# Editing a nanobody against an AsnC/Lrp ligand-binding domain

The target is an AsnC/Lrp transcription regulator ligand-binding domain protein from the TACK group of archaea. The site is a largely helical, polar surface with adjoining loops.

Target sequence: MKAFVEIKIEAGANIERIIQLLRSTEGVKEAFAVTGHTDIIASVEASDLKGIADVVTQKIHAIKGIDNTETMVCVED

Starting nanobody (VHH): QVQLQESGGGLVQAGGSLRLSCAASGSSIRIKNVGWYRQAPGKQREFVAISDDNDAEYAGSVKGRFTISRDNAKNTVYLQMNSLEPEDTAVYYCNVMEDYTEYWGQGTQVTVSA

A model of the two together, with the target as the first chain:
């Protein structure tokens, strides 16, 4: 199961440090700084929806400097 | 090209100390975003410590026992490991992030015997 996570960081946060941590997080496959209404797009993979939610809530949100996330689960399997 | 070389690993008894070093070479790149990660056999790589110019963060399992530091004149990052426990046994990797590019060392083995 695959999801994309839009990540907004706090003002003044070190975006490279956050990406460094994201790319080394279990379940996170990619993370890129982007332009537009969000700061980072990450791809997350897990066995099921609970697994996706656990990566986001327990691992991604544990990283200092993250303000807000929005998770978009792929409708294609 | 940035190359990272870890050293300082080895065999130590529980309660002992080791100091790991990570030397950056082949570039004039300033070491800003640096980290230490570890991987035990059959387990996934886990975060140990990360630092930038302002702050350092540690995994809960090592907080208070490990200290990340750096010597910018030598382009070297250190991990001081105190009060070592058998569960700290792993290959330790240094990691540097520069311009959204990650650089990894080859790893140094740390083995903590009971």
């Amino acid at each position: 199961m695959k999801a994309f996570v839009e990540i907004k960081i706090e003002a003044g946060a070190n975006i490279e440090r956050i990406i460094q941590l994201l790319r080394s997080t279990e379940g996170v496959k990619e993370a890129f700084a982007v332009t537009g209404h969000t700061d980072i797009i990450a791809s997350v993979e897990a066995s099921d929806l609970k697994g996706i939610a656990d990566v986001v809530t327990q691992k991604i949100h544990a990283i200092k400097g993250i303000d807000n996330t929005e998770t978009m689960v792929c409708v294609e399997d | 090209q940035v190359q990272l070389q870890e050293s300082g690993g080895g065999l130590v008894q529980a309660g002992g100390s080791l100091r790991l070093s990570c030397a950056a070479s082949g570039s004039s790149i300033r070491i800003k975003n640096v980290g230490w990660y570890r991987q035990a056999p059959g387990k996934q790589r886990e975060f140990v410590a990360i630092s930038d110019d302002n702050d350092a963060e540690y995994a809960g399992s090592v907080k208070g026992r490990f200290t990340i530091s750096r010597d910018n004149a030598k382009n070297t990052v250190y991990l001081q490991m105190n009060s070592l426990e058998p569960e700290d046994t792993a290959v330790y990797y240094c990691n540097v992030m520069e311009d959204y590019t990650e650089y990894w060392g080859q790893g140094t083995q740390v083995t903590v015997s009971a």

Numbering runs sequentially along each chain, not by an antibody scheme. The nanobody initially covers the target's helical stretch from Glu16 to Ser24, also reaching Asn14, Glu26 and Lys64. All structures and effects on binding here are computer predictions, not measurements. Each mutant is made from and compared with the reference, the best design so far. Edited residues always belong to the nanobody.

## 1. Glu102→Leu

Glu102→Leu in CDR3 outperforms the starting design in silico by a wide margin. Both side chains pack against target Arg23, so leucine may simply suit the arginine's aliphatic stem better. Elsewhere, binder Asn33 switches its hydrogen bond from target Asn14 to Arg17, and binder Gln44 gains one to target Lys59. This mutant becomes the reference.

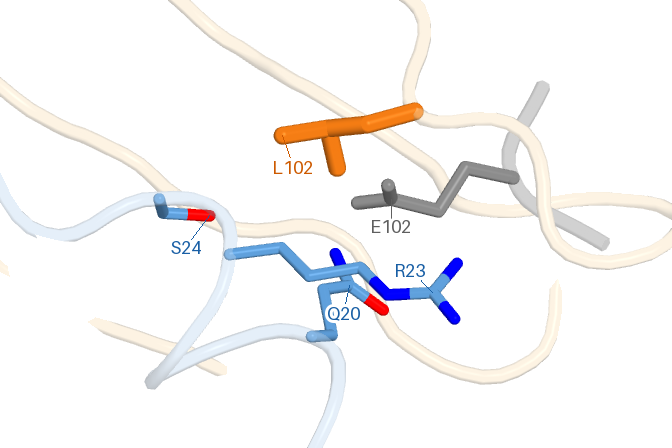
Glu102→Leu near Gln20, Arg23 and Ser24, with the old side chain gray, the new one orange and target residues blue. In every panel, a dashed line is a polar contact in that particular model; only those that persist from model to model count as bonds in the text.

## 2. Asn33→Glu and Ile50→Phe

Asn33→Glu in CDR1 with Ile50→Phe in CDR2 is predicted to be strongly deleterious. No reliable binding mode emerges. In the reference, Asn33 hydrogen-bonds to target Arg17, while Ile50 lies against Arg17, Gln20 and Leu21. Both replacements are larger and either could crowd the helix.

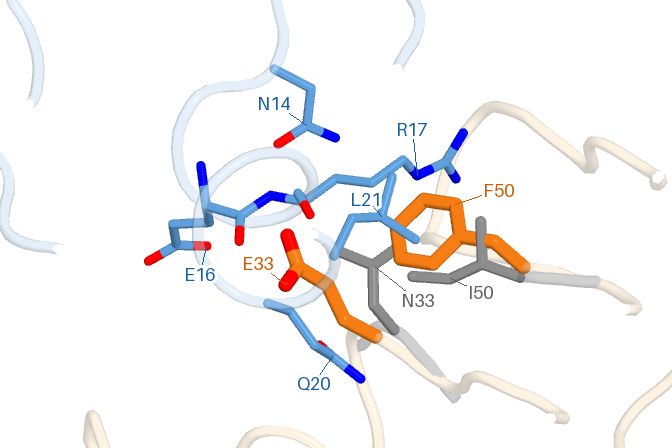
Asn33→Glu and Ile50→Phe, overlaid on the reference pose near target Arg17, Gln20 and Leu21.

## 3. Asn33→Leu

The Asn33→Leu mutant underperforms badly in silico. Leucine rests against target Glu16 and Arg17 but loses asparagine's hydrogen bond to Arg17 and its backbone-mediated one with Gln20. Binder Asp55 and Glu57 also lose their salt bridges to Arg17, suggesting that position 33 helps organize this polar network.

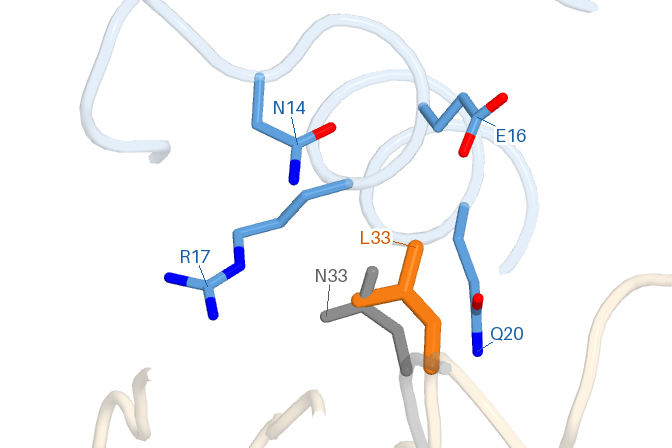
Asn33→Leu beside target Glu16, Arg17 and Gln20.

## 4. Lys32→His and Glu57→Gly

Combining Lys32→His in CDR1 with Glu57→Gly in CDR2 is predicted to be highly deleterious. Lys32 only grazes target Glu16, and histidine makes no lasting contact. Glycine gives up Glu57's salt bridge to target Arg17 and its packing on Lys64. That looks the likelier cause, though the edits are not separated.

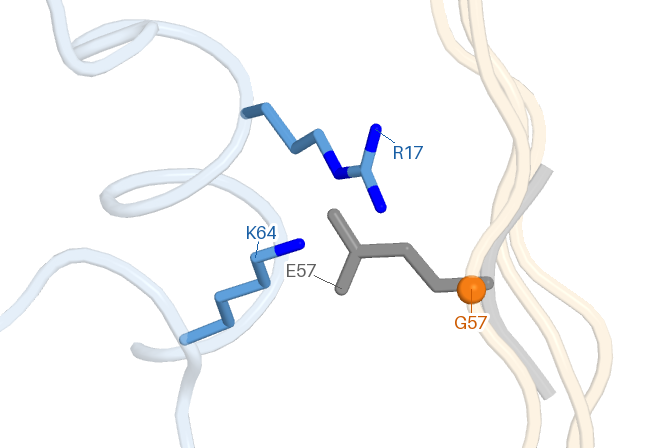
Glu57→Gly with target Arg17 and Lys64.

## 5. Asn33→Pro and Asn95→Gly

With Asn33→Pro and the CDR3 edit Asn95→Gly, the mutant greatly underperforms in silico. Proline touches target Glu16 and Arg17 without hydrogen bonding. Glycine keeps a backbone hydrogen bond with target Gln20 but loses Asn95's side-chain bonds to Gln20 and Ser24. Binder Leu102 also leaves Arg23, so the disturbance spreads beyond the edits.

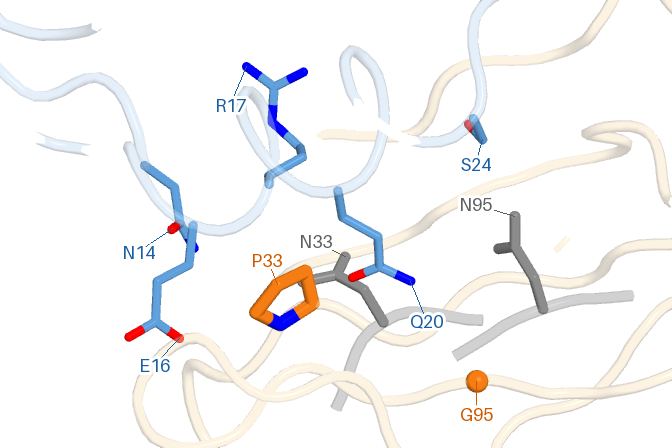
Asn33→Pro and Asn95→Gly near target Arg17, Gln20 and Ser24.

## 6. Asn33→Thr

Asn33→Thr is predicted to be deleterious, though less severely than leucine. Threonine packs against target Gln20 and no longer bonds to Arg17. Polarity alone seems insufficient: the hydroxyl may lack the reach of asparagine's amide.

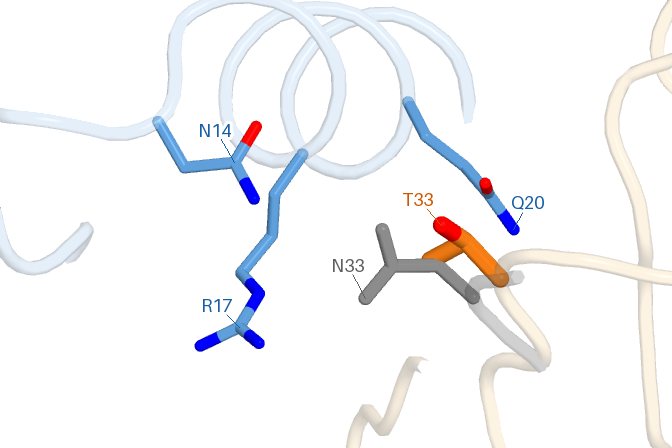
Asn33→Thr among target Asn14, Arg17 and Gln20.

## 7. Ser51→Thr

In CDR2, Ser51→Thr underperforms sharply in silico. Serine only brushes target Arg17 and threonine has no consistent contact, so direct interactions hardly explain the loss. Binder Asn33 does lose its hydrogen bond to Arg17, perhaps because the branched side chain nudges the neighboring loops.

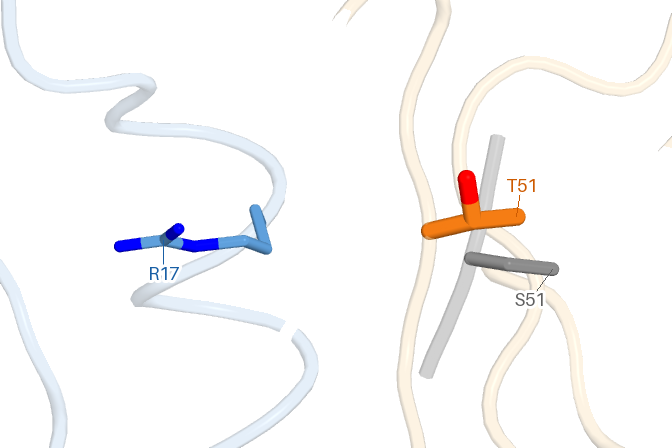
Ser51→Thr near target Arg17.

## 8. Lys32→Arg and Val34→Tyr

The CDR1 pair Lys32→Arg and Val34→Tyr is predicted to be deleterious. Arginine gains a salt bridge to target Glu16, while tyrosine, like valine, scarcely reaches Gln20. However, binder Asn33 loses its hydrogen bonds and Asp55 trades target Arg17 for Lys64. The peripheral gains apparently fail to repay the losses around Arg17.

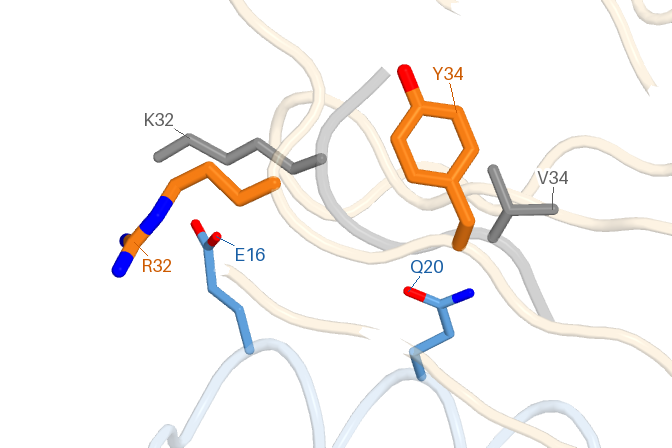
Lys32→Arg and Val34→Tyr with target Glu16 and Gln20.

## 9. Asn33→Leu and Asp52→Asn

Asn33→Leu together with Asp52→Asn in CDR2 underperforms heavily in silico. The complex cannot be modelled with confidence. Leucine is already costly alone, and neutralizing Asp52 removes the charge behind its salt bridge to target Arg17, which may compound the damage.

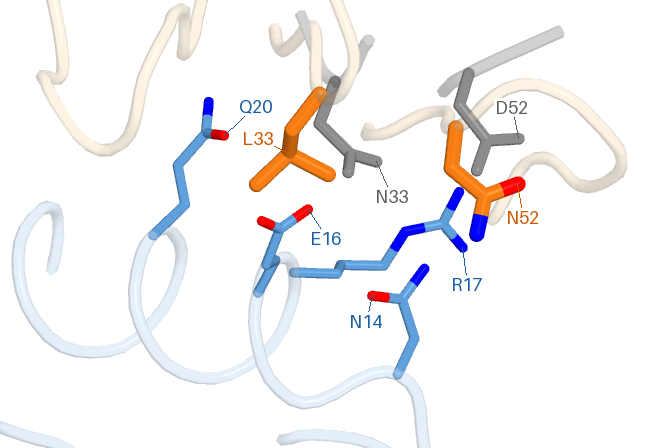
Asn33→Leu and Asp52→Asn, overlaid on the reference pose around target Arg17 and Gln20.

## 10. Ile50→Glu

Ile50→Glu is predicted to be severely deleterious, leaving no dependable pose. Although target Arg17 is close, isoleucine also covers Gln20 and Leu21. A carboxylate here would probably be partly buried against that leucine, replacing nonpolar packing with a desolvation cost.

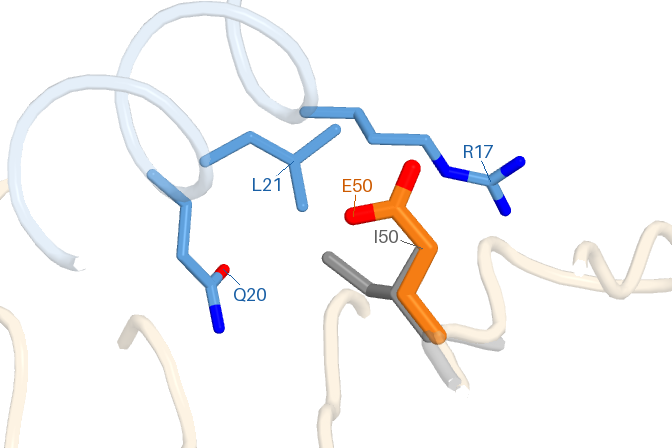
Ile50→Glu, overlaid on the reference pose against target Arg17, Gln20 and Leu21.

## 11. Asn95→Asp and Tyr100→Phe

The CDR3 mutant carrying Asn95→Asp and Tyr100→Phe underperforms drastically in silico. Its placement on the target is uncertain. Tyr100 bonds with target Arg23 through the backbone, which phenylalanine could in principle preserve. Aspartate loses the donor group Asn95 can offer target Gln20 and Ser24, making it the more plausible, though unproven, cause.

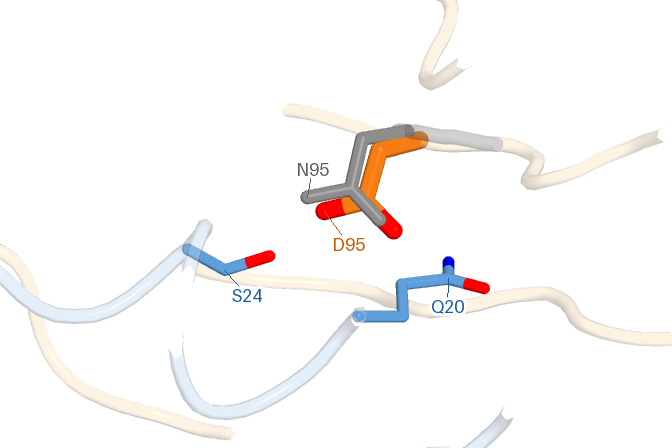
Asn95→Asp, overlaid on the reference pose beside target Gln20 and Ser24.

## 12. Tyr100→Lys and Leu102→Ile

Tyr100→Lys with Leu102→Ile, both in CDR3, is predicted to be beneficial. Lysine retains the backbone hydrogen bond with target Arg23, so that contact needs no aromatic ring. Isoleucine packs on Gln20 as well as Arg23, which may explain the gain, although neither edit is tested alone. Both carry forward into the new reference.

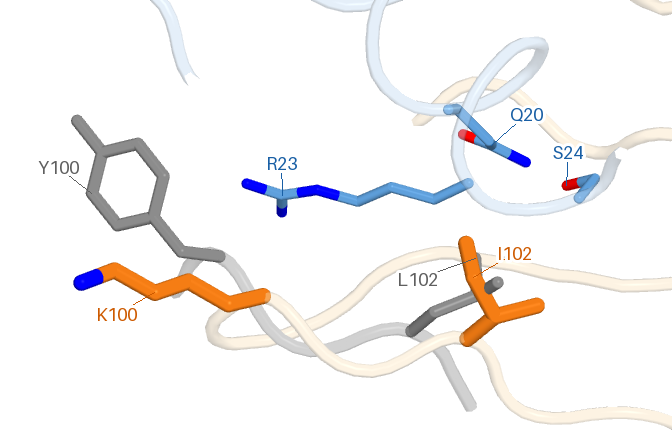
Leu102→Ile and Tyr100→Lys near target Gln20, Arg23 and Ser24.

## 13. Val34→Thr and Glu57→Asp

Val34→Thr plus Glu57→Asp markedly underperforms in silico. Position 34 remains at the fringe of target Gln20. Aspartate forms salt bridges with target Arg17 and Lys64 but loses glutamate's packing against them, and binder Asn33 lets go of Arg17. Keeping the charge may not be enough if the geometry shifts.

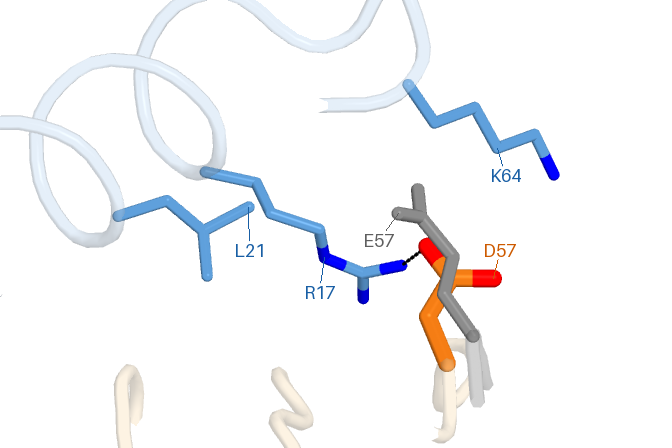
Glu57→Asp with target Arg17, Leu21 and Lys64.

## 14. Asn33→Asp and Ser51→Gly

Asn33→Asp combined with Ser51→Gly outperforms the reference in silico. Aspartate keeps asparagine's size, its packing on target Arg17 and the backbone bond with Gln20, while turning the Arg17 hydrogen bond into a salt bridge. Glycine, like serine, only skims Arg17. The added charge is an attractive explanation, but loop flexibility could contribute. This mutant is the new reference.

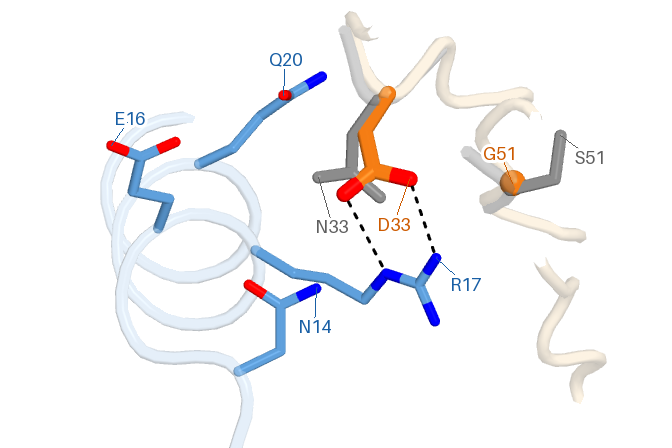
Asn33→Asp and Ser51→Gly near target Glu16, Arg17 and Gln20.

## 15. Asp52→Ser and Asn95→Arg

Pairing Asp52→Ser with Asn95→Arg is predicted to be very deleterious. No convincing complex forms. Serine cannot maintain the salt bridge to target Arg17, and arginine is probably too long for the space where Asn95 bonds to Gln20 and Ser24. Either could be responsible.

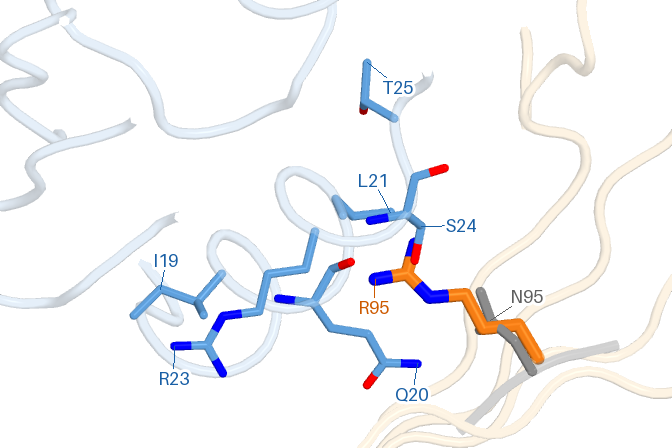
Asn95→Arg, overlaid on the reference pose near target Gln20, Arg23 and Ser24.

## 16. Glu57→Leu

On its own, Glu57→Leu underperforms substantially in silico. The salt bridge to target Arg17 disappears, and leucine packs on Gln20 and Leu21 instead of Arg17 and Lys64. The change of partners suggests that the nanobody shifts once this charged anchor is gone.

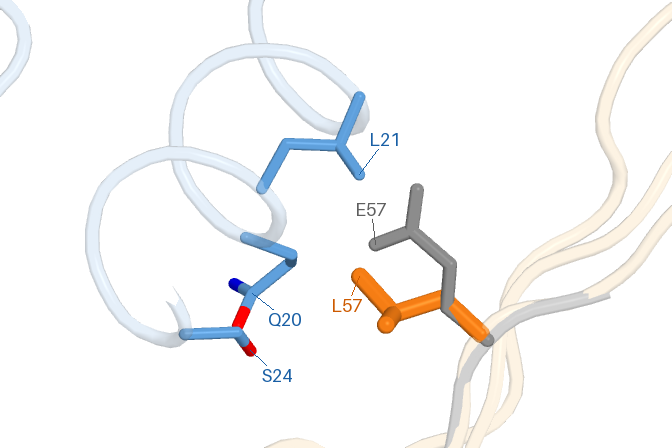
Glu57→Leu near target Gln20, Leu21 and Ser24, with the old binder overlaid on the new pose.

## 17. Val34→Met

Val34→Met is predicted to be essentially neutral. Valine has only a glancing contact with target Gln20 and methionine has no persistent one, consistent with a position contributing little directly. The reference keeps valine.

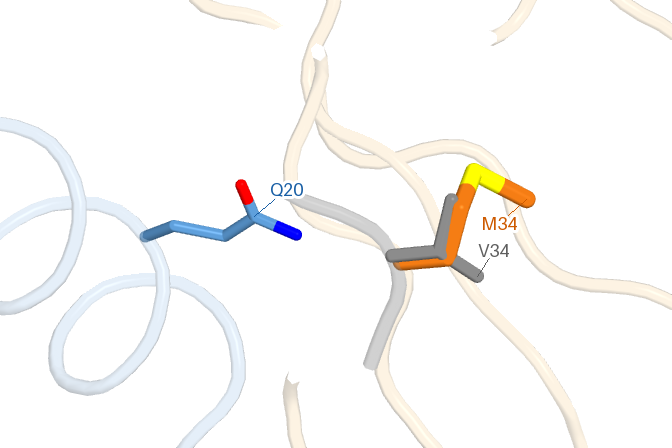
Val34→Met near target Gln20.

## The final design and what the target wants

The best design is mutant 14, carrying Asn33→Asp, Ser51→Gly, Tyr100→Lys and Glu102→Ile relative to the start. It far outperforms the starting nanobody in silico, with a confidently predicted interface.

Final sequence: QVQLQESGGGLVQAGGSLRLSCAASGSSIRIKDVGWYRQAPGKQREFVAIGDDNDAEYAGSVKGRFTISRDNAKNTVYLQMNSLEPEDTAVYYCNVMEDKTIYWGQGTQVTVSA

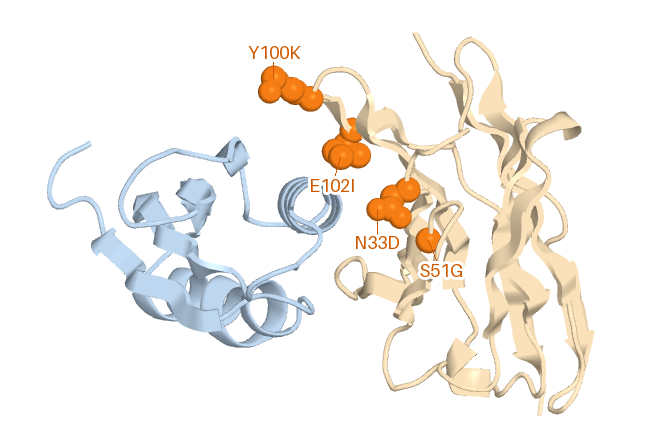
The final complex, with the target pale blue, the binder pale orange and side chains that differ from the start as orange spheres.

The predictions favor an acidic cluster around target Arg17, supplied by binder Asp33, Asp52, Asp55 and Glu57. Shape seems to matter alongside charge: aspartate or asparagine suits position 33, and glutamate suits 57.

Along the helix, they favor nonpolar Ile50 against target Leu21, a small neutral amide at 95 for Gln20 and Ser24, and isoleucine or leucine at 102 against Arg23. Binder Met97 packs on target Ile19, Gln20 and Arg23, while framework residues Tyr37, Gln44, Arg45, Phe47 and Trp104 complete the interface, though none of these is varied. Position 100 accepts lysine despite the nearby Arg23, and 34 tolerates methionine.

The predictions argue against leucine at 33 or 57, glutamate at 50 and threonine at 33 or 51. Paired edits also caution against changing Asn95 or removing Asp52's charge, and against new edge contacts that come at the expense of the network around target Arg17.